# Fitting a nanobody to the strand face of a MoaD/ThiS family protein

The site on this MoaD/ThiS family protein from Nocardia sets hydrophobic β-strand side chains beside charged groups and exposed backbone. A binder has to cover the oily surface closely, yet any polar group it buries along the way needs a partner to replace the water it loses.

The target sequence: MHTVILPAALRVHADGIPKVQCPGSTLDDVISHLTRQYPGIGSRIISADNTIRRFVNIYVDDEDVRSLNGMSTPLQEGATIIILSAVAGG

The starting nanobody: QVQLQESGGGLVQAGGSLRLSCAASGTLSGLIGMGWYRQAPGKEREFVATIFSMGLTDYADSVKGRFTISRDNAKNTVYLQMNSLKPEDTAVYYCAVLLRTGRLRDYWGQGTQVTVSS

All structures and binding outcomes here are computed, and none is measured. Residues are numbered sequentially along each chain, without an antibody numbering scheme.

At the start, the binder's I32 in CDR1 and L98 in CDR3 rest on the target's I5. From CDR2, F52, M54 and L56 cover the target's I5, Y59, D62, I82 and L84 between them, while D58 and framework F47 meet the target near A8. CDR3 supplies hydrogen bonds to the target's K19, G78 and T80. Every swap is made in the binder, and each design is compared with the incumbent, the best design so far.

## The target's K19 and the hydrophobic face

If L99V is applied to CDR3, predicted binding stays flat. The binder's L99 hydrogen-bonds to the target's K19 through its backbone, and valine does the same, which suggests that the leucine side chain contributes little. Elsewhere, the binder's D58 gains contact with the target's L84, and its R100 loses a backbone bond to K19. The starting design remains the incumbent.

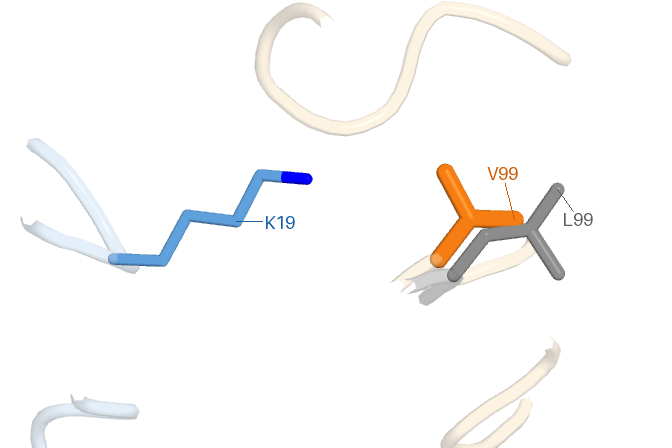
L99V beside the target's K19, with the old side chain in gray, the new one in orange and target residues in blue. Each close-up shows one of several predicted models, with close polar atoms joined by dashes; the text counts only contacts that most of the models share.

Entry F52V, in CDR2 — predicted effect: unfavorable for binding. The binder's phenylalanine spans the target's I5, I82 and L84, and with valine the complex has no reliable placement. A short side chain probably cannot cover that much hydrophobic surface. F52 stays.

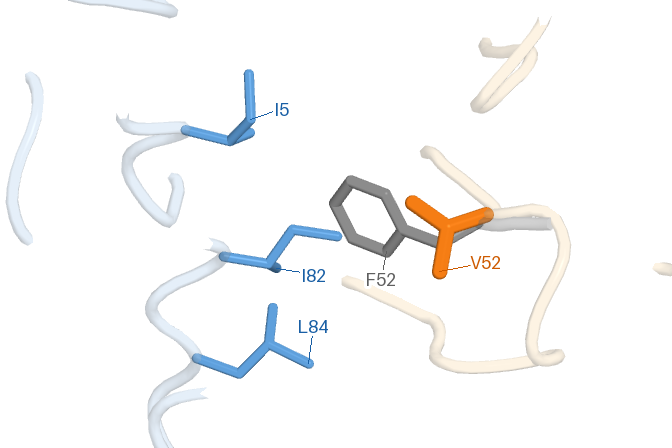
F52V laid onto the earlier design's pose, with the target's I5, I82 and L84.

The combination of I32E, L56F and L99D weakens predicted binding to the target. It replaces the binder side chains lying on the target's I5 and on Y59 and L84, and adds a carboxylate near K19. The resulting pose is uncertain. Burying glutamate against isoleucine could be costly, but no swap is isolated, and all are dropped.

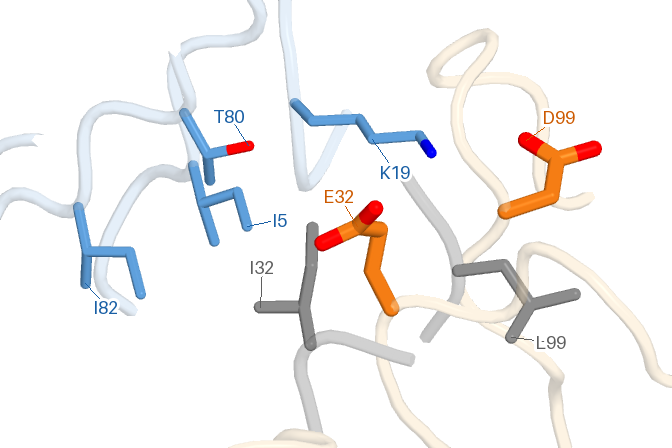
I32E and L99D, with the target's I5, K19, T80 and I82.

## Binder position 56 and the CDR3 loop

L56Y, D58M and G102Y against the target: predicted to be unfavorable. In the incumbent, D58 touches the target's P7 and hydrogen-bonds to the backbone of A8, a bond that a methionine side chain is poorly suited to make. The tyrosines add bulk near the target's Y59 and K19. No trustworthy pose emerges to separate these effects, and the incumbent stands.

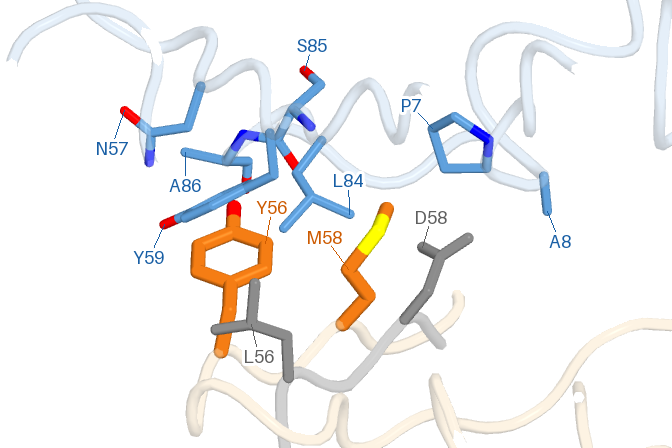
D58M and L56Y, with target residues including P7, A8, Y59 and L84.

The L56Y, R100T and L104M substitutions together reduce predicted affinity. The binder's R100 bonds to the target's K19, G78 and T80, and threonine may be too short to preserve that network, whereas L104 only grazes the target's P18. The variant has no settled pose and is set aside. An aromatic ring at binder position 56 is again part of a loss, though never on its own.

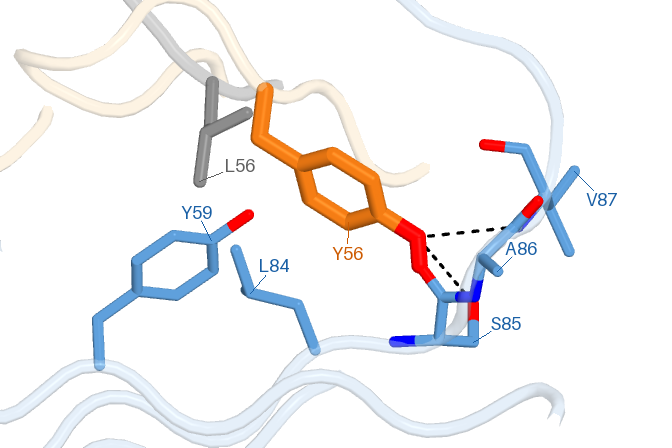
L56Y, with the target's Y59, L84, S85, A86 and V87.

If G102Y is applied alone, expected binding holds level. The binder's G102 makes a backbone bond to the target's K19, while tyrosine merely brushes Q21, and the binder's R100 loses its own backbone bond to K19. This part of CDR3 seems able to absorb a large side chain, so the earlier loss with L56Y and D58M probably involves those CDR2 swaps. Glycine is kept.

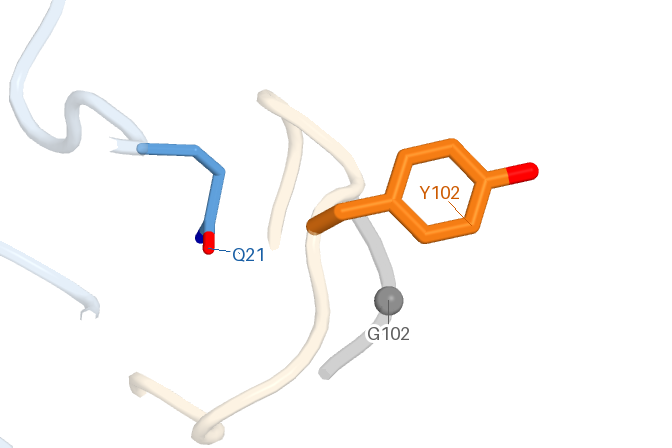
G102Y near the target's Q21, with the old binder laid onto the new pose.

## Binder position 32, over the target's I5

Entry I32Y, in CDR1 — computed effect: unfavorable for binding. Isoleucine sits against the target's I5, but the tyrosine variant cannot be placed with confidence. The space may suit a compact side chain better than a long, rigid ring with a hydroxyl to satisfy. I32 is retained.

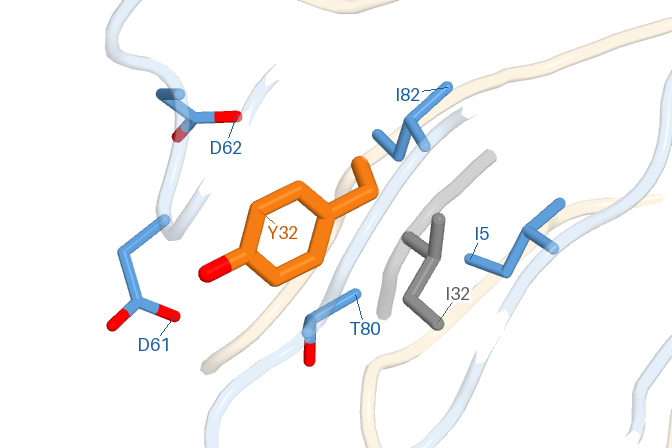
I32Y, with the target's I5, D61, D62, T80 and I82.

I32L with L56F and D58F weakens modelled binding. These swaps alter the binder's contacts with the target's I5, Y59 and L84, and remove the carboxylate facing the backbone of A8. The pose becomes unreliable and the design is dropped. Extra hydrophobic bulk evidently does not ensure a fit, although the cause cannot be assigned to one swap.

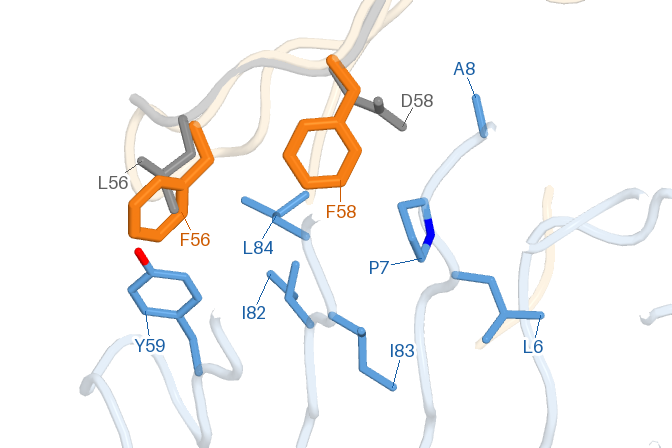
D58F and L56F laid onto the earlier design's pose, with target residues including P7, A8, Y59 and L84.

I32L, L98F and T101Y against the target: unfavorable in the prediction. The binder's I32 and L98 both lie on the target's I5, and T101 makes only glancing contact with K19. Reshaping both partners of I5 may crowd it, but the pose is too doubtful to show this. The starting design is still the incumbent.

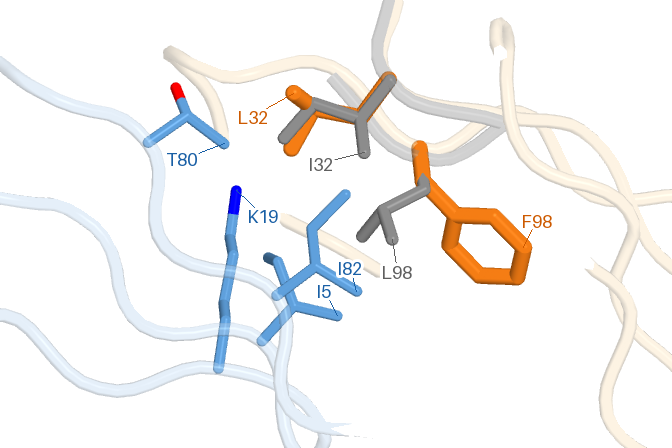
I32L and L98F laid onto the earlier design's pose, with the target's I5, K19, T80 and I82.

## The polar rim at the target's D62, T80 and K19

The S53R, R100N and R103Q substitutions together enhance predicted affinity. In CDR2, S53 has no steady partner, whereas arginine lies against the target's D62 and forms a salt bridge with it. In CDR3, N100 keeps the bonds to the target's T80 and G78 backbone, gives up the one to K19 and adds one to T3. The binder's Q103 makes a backbone bond to K19 where R103 had no lasting contact, and its D58 now touches the target's L84.

Positive charge thus arrives at an acidic residue and leaves the neighborhood of a lysine. That is a plausible reason for the gain, but the credit belongs to the set. This design becomes the incumbent.

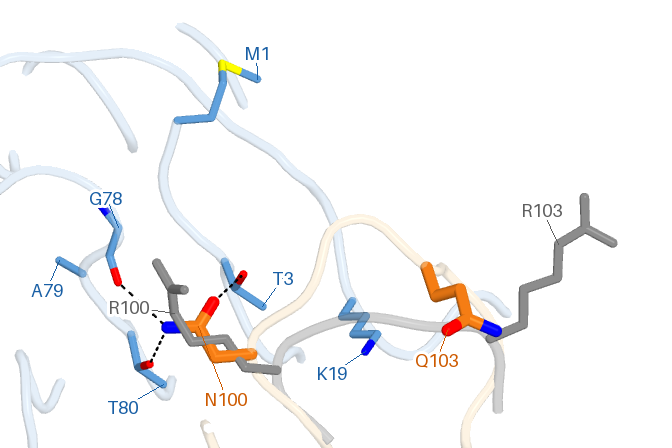
R100N and R103Q, with target residues including T3, K19, G78 and T80.

If R53S, L56F and N100R are applied, predicted binding falls sharply. Serine cannot make the salt bridge to the target's D62, arginine displaces the amide bonded to T3, G78 and T80, and a ring returns to binder position 56. No dependable pose is found. Because L56F accompanies the two reversions, their own cost is unknown. The incumbent holds.

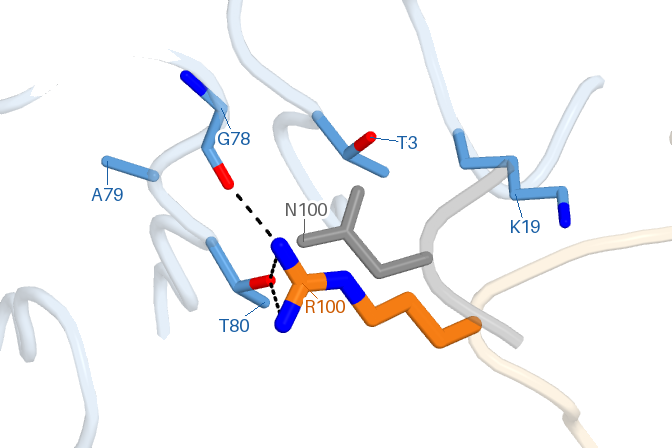
N100R, with the target's T3, K19, G78, A79 and T80.

Entry L98F, L99Y and T101Q, all in CDR3 — expected effect: unfavorable for binding. In this incumbent, L98 touches the target's I5 and K19, while L99 and T101 bond through their backbones to K19 and Q21, respectively. Larger side chains could distort the loop, though the uncertain pose leaves that open. None is carried forward.

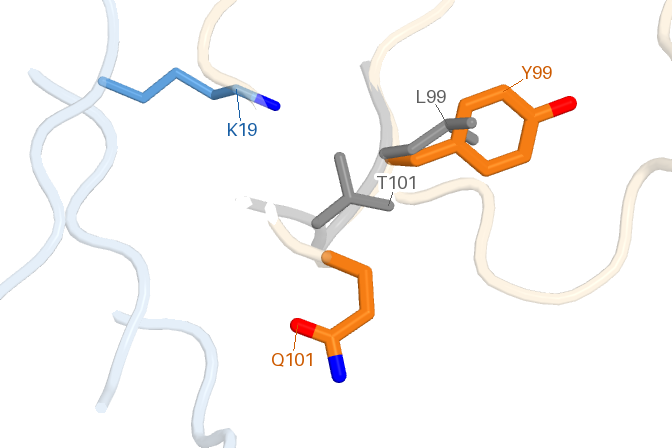
T101Q and L99Y near the target's K19.

The set I32V, T101S and G102T leaves predicted binding essentially unchanged. The binder's I32 now touches the target's I5, T80 and I82, and valine gives up only I5. S101 keeps the backbone bond to the target's Q21, which T102 skims much as glycine does. Position 32 appears to tolerate a smaller β-branched residue, but the incumbent is not displaced.

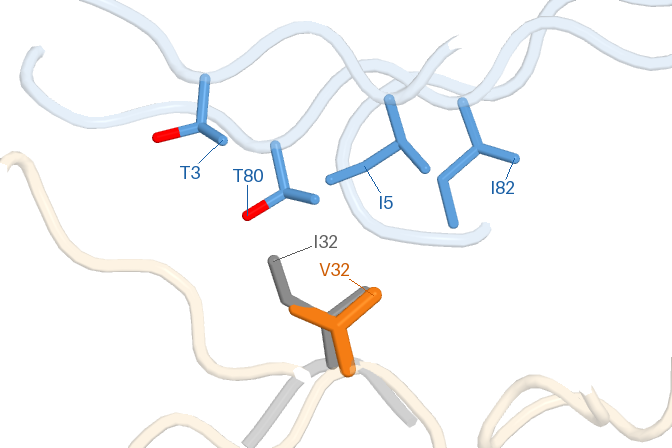
I32V, with the target's T3, I5, T80 and I82.

M54F, N100K and L104V against the target: no clear predicted effect. The binder's M54 touches the target's Y59, D62 and I82, of which phenylalanine keeps only D62. K100 retains the bonds to the target's G78 and T80, leans on T3 instead of bonding to it, and adds a backbone bond to K19. V104 trades a faint K19 contact for packing against the target's I17, while the binder's I32 leaves T80. Gains and losses may cancel, and positive charge at position 100 is at least tolerable here. The incumbent stays.

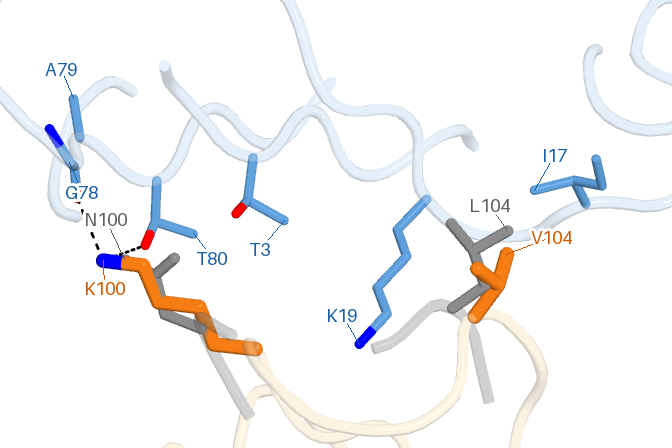
N100K and L104V, with target residues including T3, I17, K19 and T80.

## CDR2 and position 98 across the strand face

The F52L, D58R and L98I substitutions greatly reduce predicted affinity. Together they remove the ring over the target's I5, I82 and L84, reverse the charge facing the A8 backbone, and reshape the side chain against I5 and K19. No credible pose remains. The loss agrees with F52V in suggesting that position 52 needs a ring, but D58R and L98I may contribute too. The design is discarded.

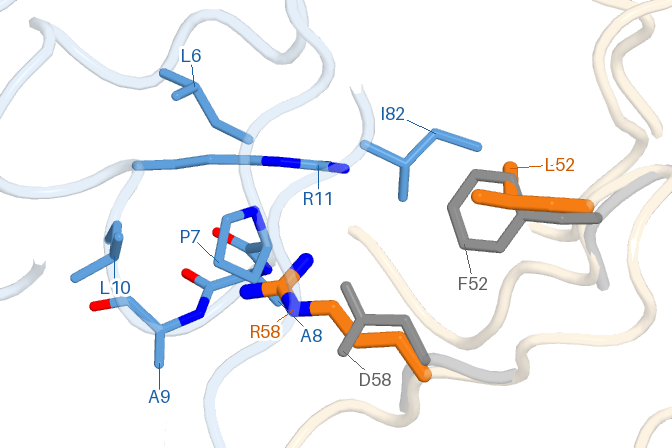
D58R and F52L laid onto the earlier design's pose, with target residues including P7, A8, R11 and I82.

If F52Y, L98D and R105P are applied, predicted binding rises by a large margin. Y52 keeps an aromatic ring on the target's I5, I82 and L84. D98 exchanges leucine's contacts with the target's I5 and K19 for a salt bridge to K19. Neither arginine nor proline at binder position 105 has a steady target contact, so any effect there is probably indirect.

The pose also shifts. The binder's N100, G102 and Q103 gain hydrogen bonds to the target's K19, while its I32 leaves the target's I5 and T80 and its M54 leaves I82. CDR3 appears to close around the lysine, offering a charged partner where leucine, phenylalanine and isoleucine offer none. The swaps are not tested separately, and all pass into the new incumbent.

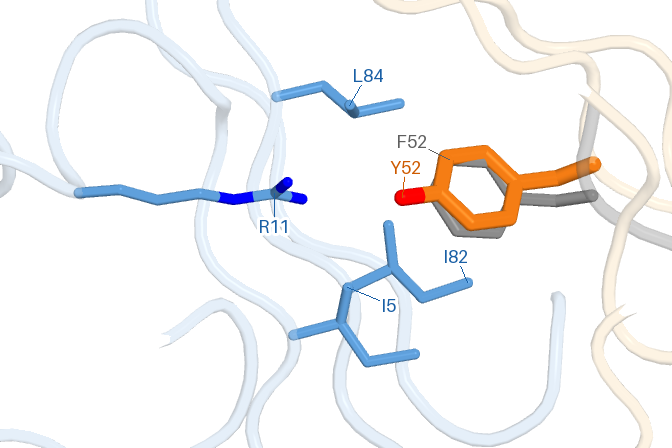
F52Y, with the target's I5, R11, I82 and L84.

Entry L56V, in CDR2 — predicted effect: favorable for binding. Valine touches the target's Y59 and L84 just as leucine does, and the binder's Y52 loses its L84 contact, so the contacts do not explain the gain. A smaller side chain may simply sit more easily here, which would also fit the losses in every design with a ring at this position. The swap is kept.

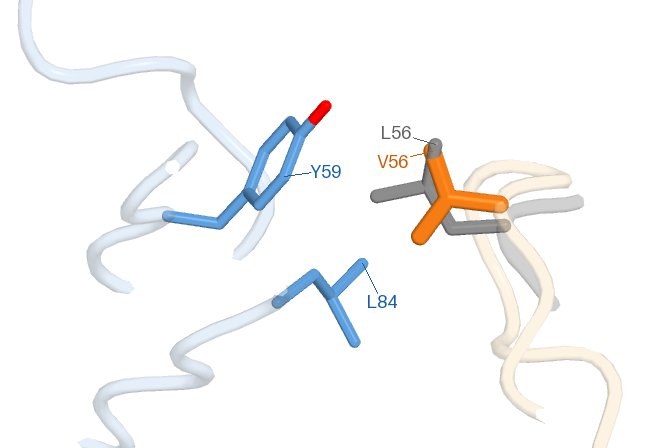
L56V against the target's Y59 and L84.

## What the target wants

The best design overall carries F52Y, S53R, L56V, L98D, R100N, R103Q and R105P. It has a confidently modelled interface and is predicted to bind far better than the start.

Its sequence: QVQLQESGGGLVQAGGSLRLSCAASGTLSGLIGMGWYRQAPGKEREFVATIYRMGVTDYADSVKGRFTISRDNAKNTVYLQMNSLKPEDTAVYYCAVDLNTGQLPDYWGQGTQVTVSS

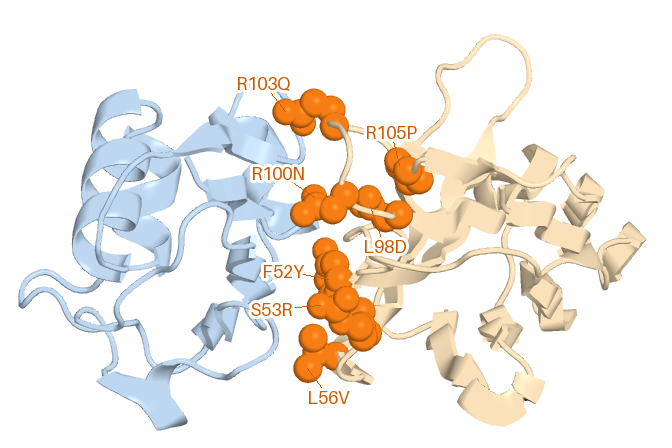
The final complex, with the target in pale blue, the binder in pale orange and the side chains that differ from the start as orange spheres.

On the hydrophobic face, the predictions favor an aromatic ring at binder position 52, over the target's I5 and I82, and a compact aliphatic side chain at 56, against Y59 and L84. The binder's M54 covers the target's Y59 and D62. Along the edge, its D58 bonds to the target's A8 backbone and touches L84, while framework F47 and D61 rest on A8 and A88, respectively.

At the rim, the predictions favor complementary charges, with arginine at binder position 53 for the target's D62 and aspartate at 98 for K19. The binder's N100 bonds to the target's K19 and T80, G102 and Q103 also bond to K19, and Q103 lies against P18. These preferences come from combined swaps, so their individual worth is uncertain.

The clearest predicted liabilities are valine at binder position 52 and tyrosine at 32, each tested alone. Rings at 56 or 98 and replacements for D58 also look best avoided, though they appear only alongside other swaps.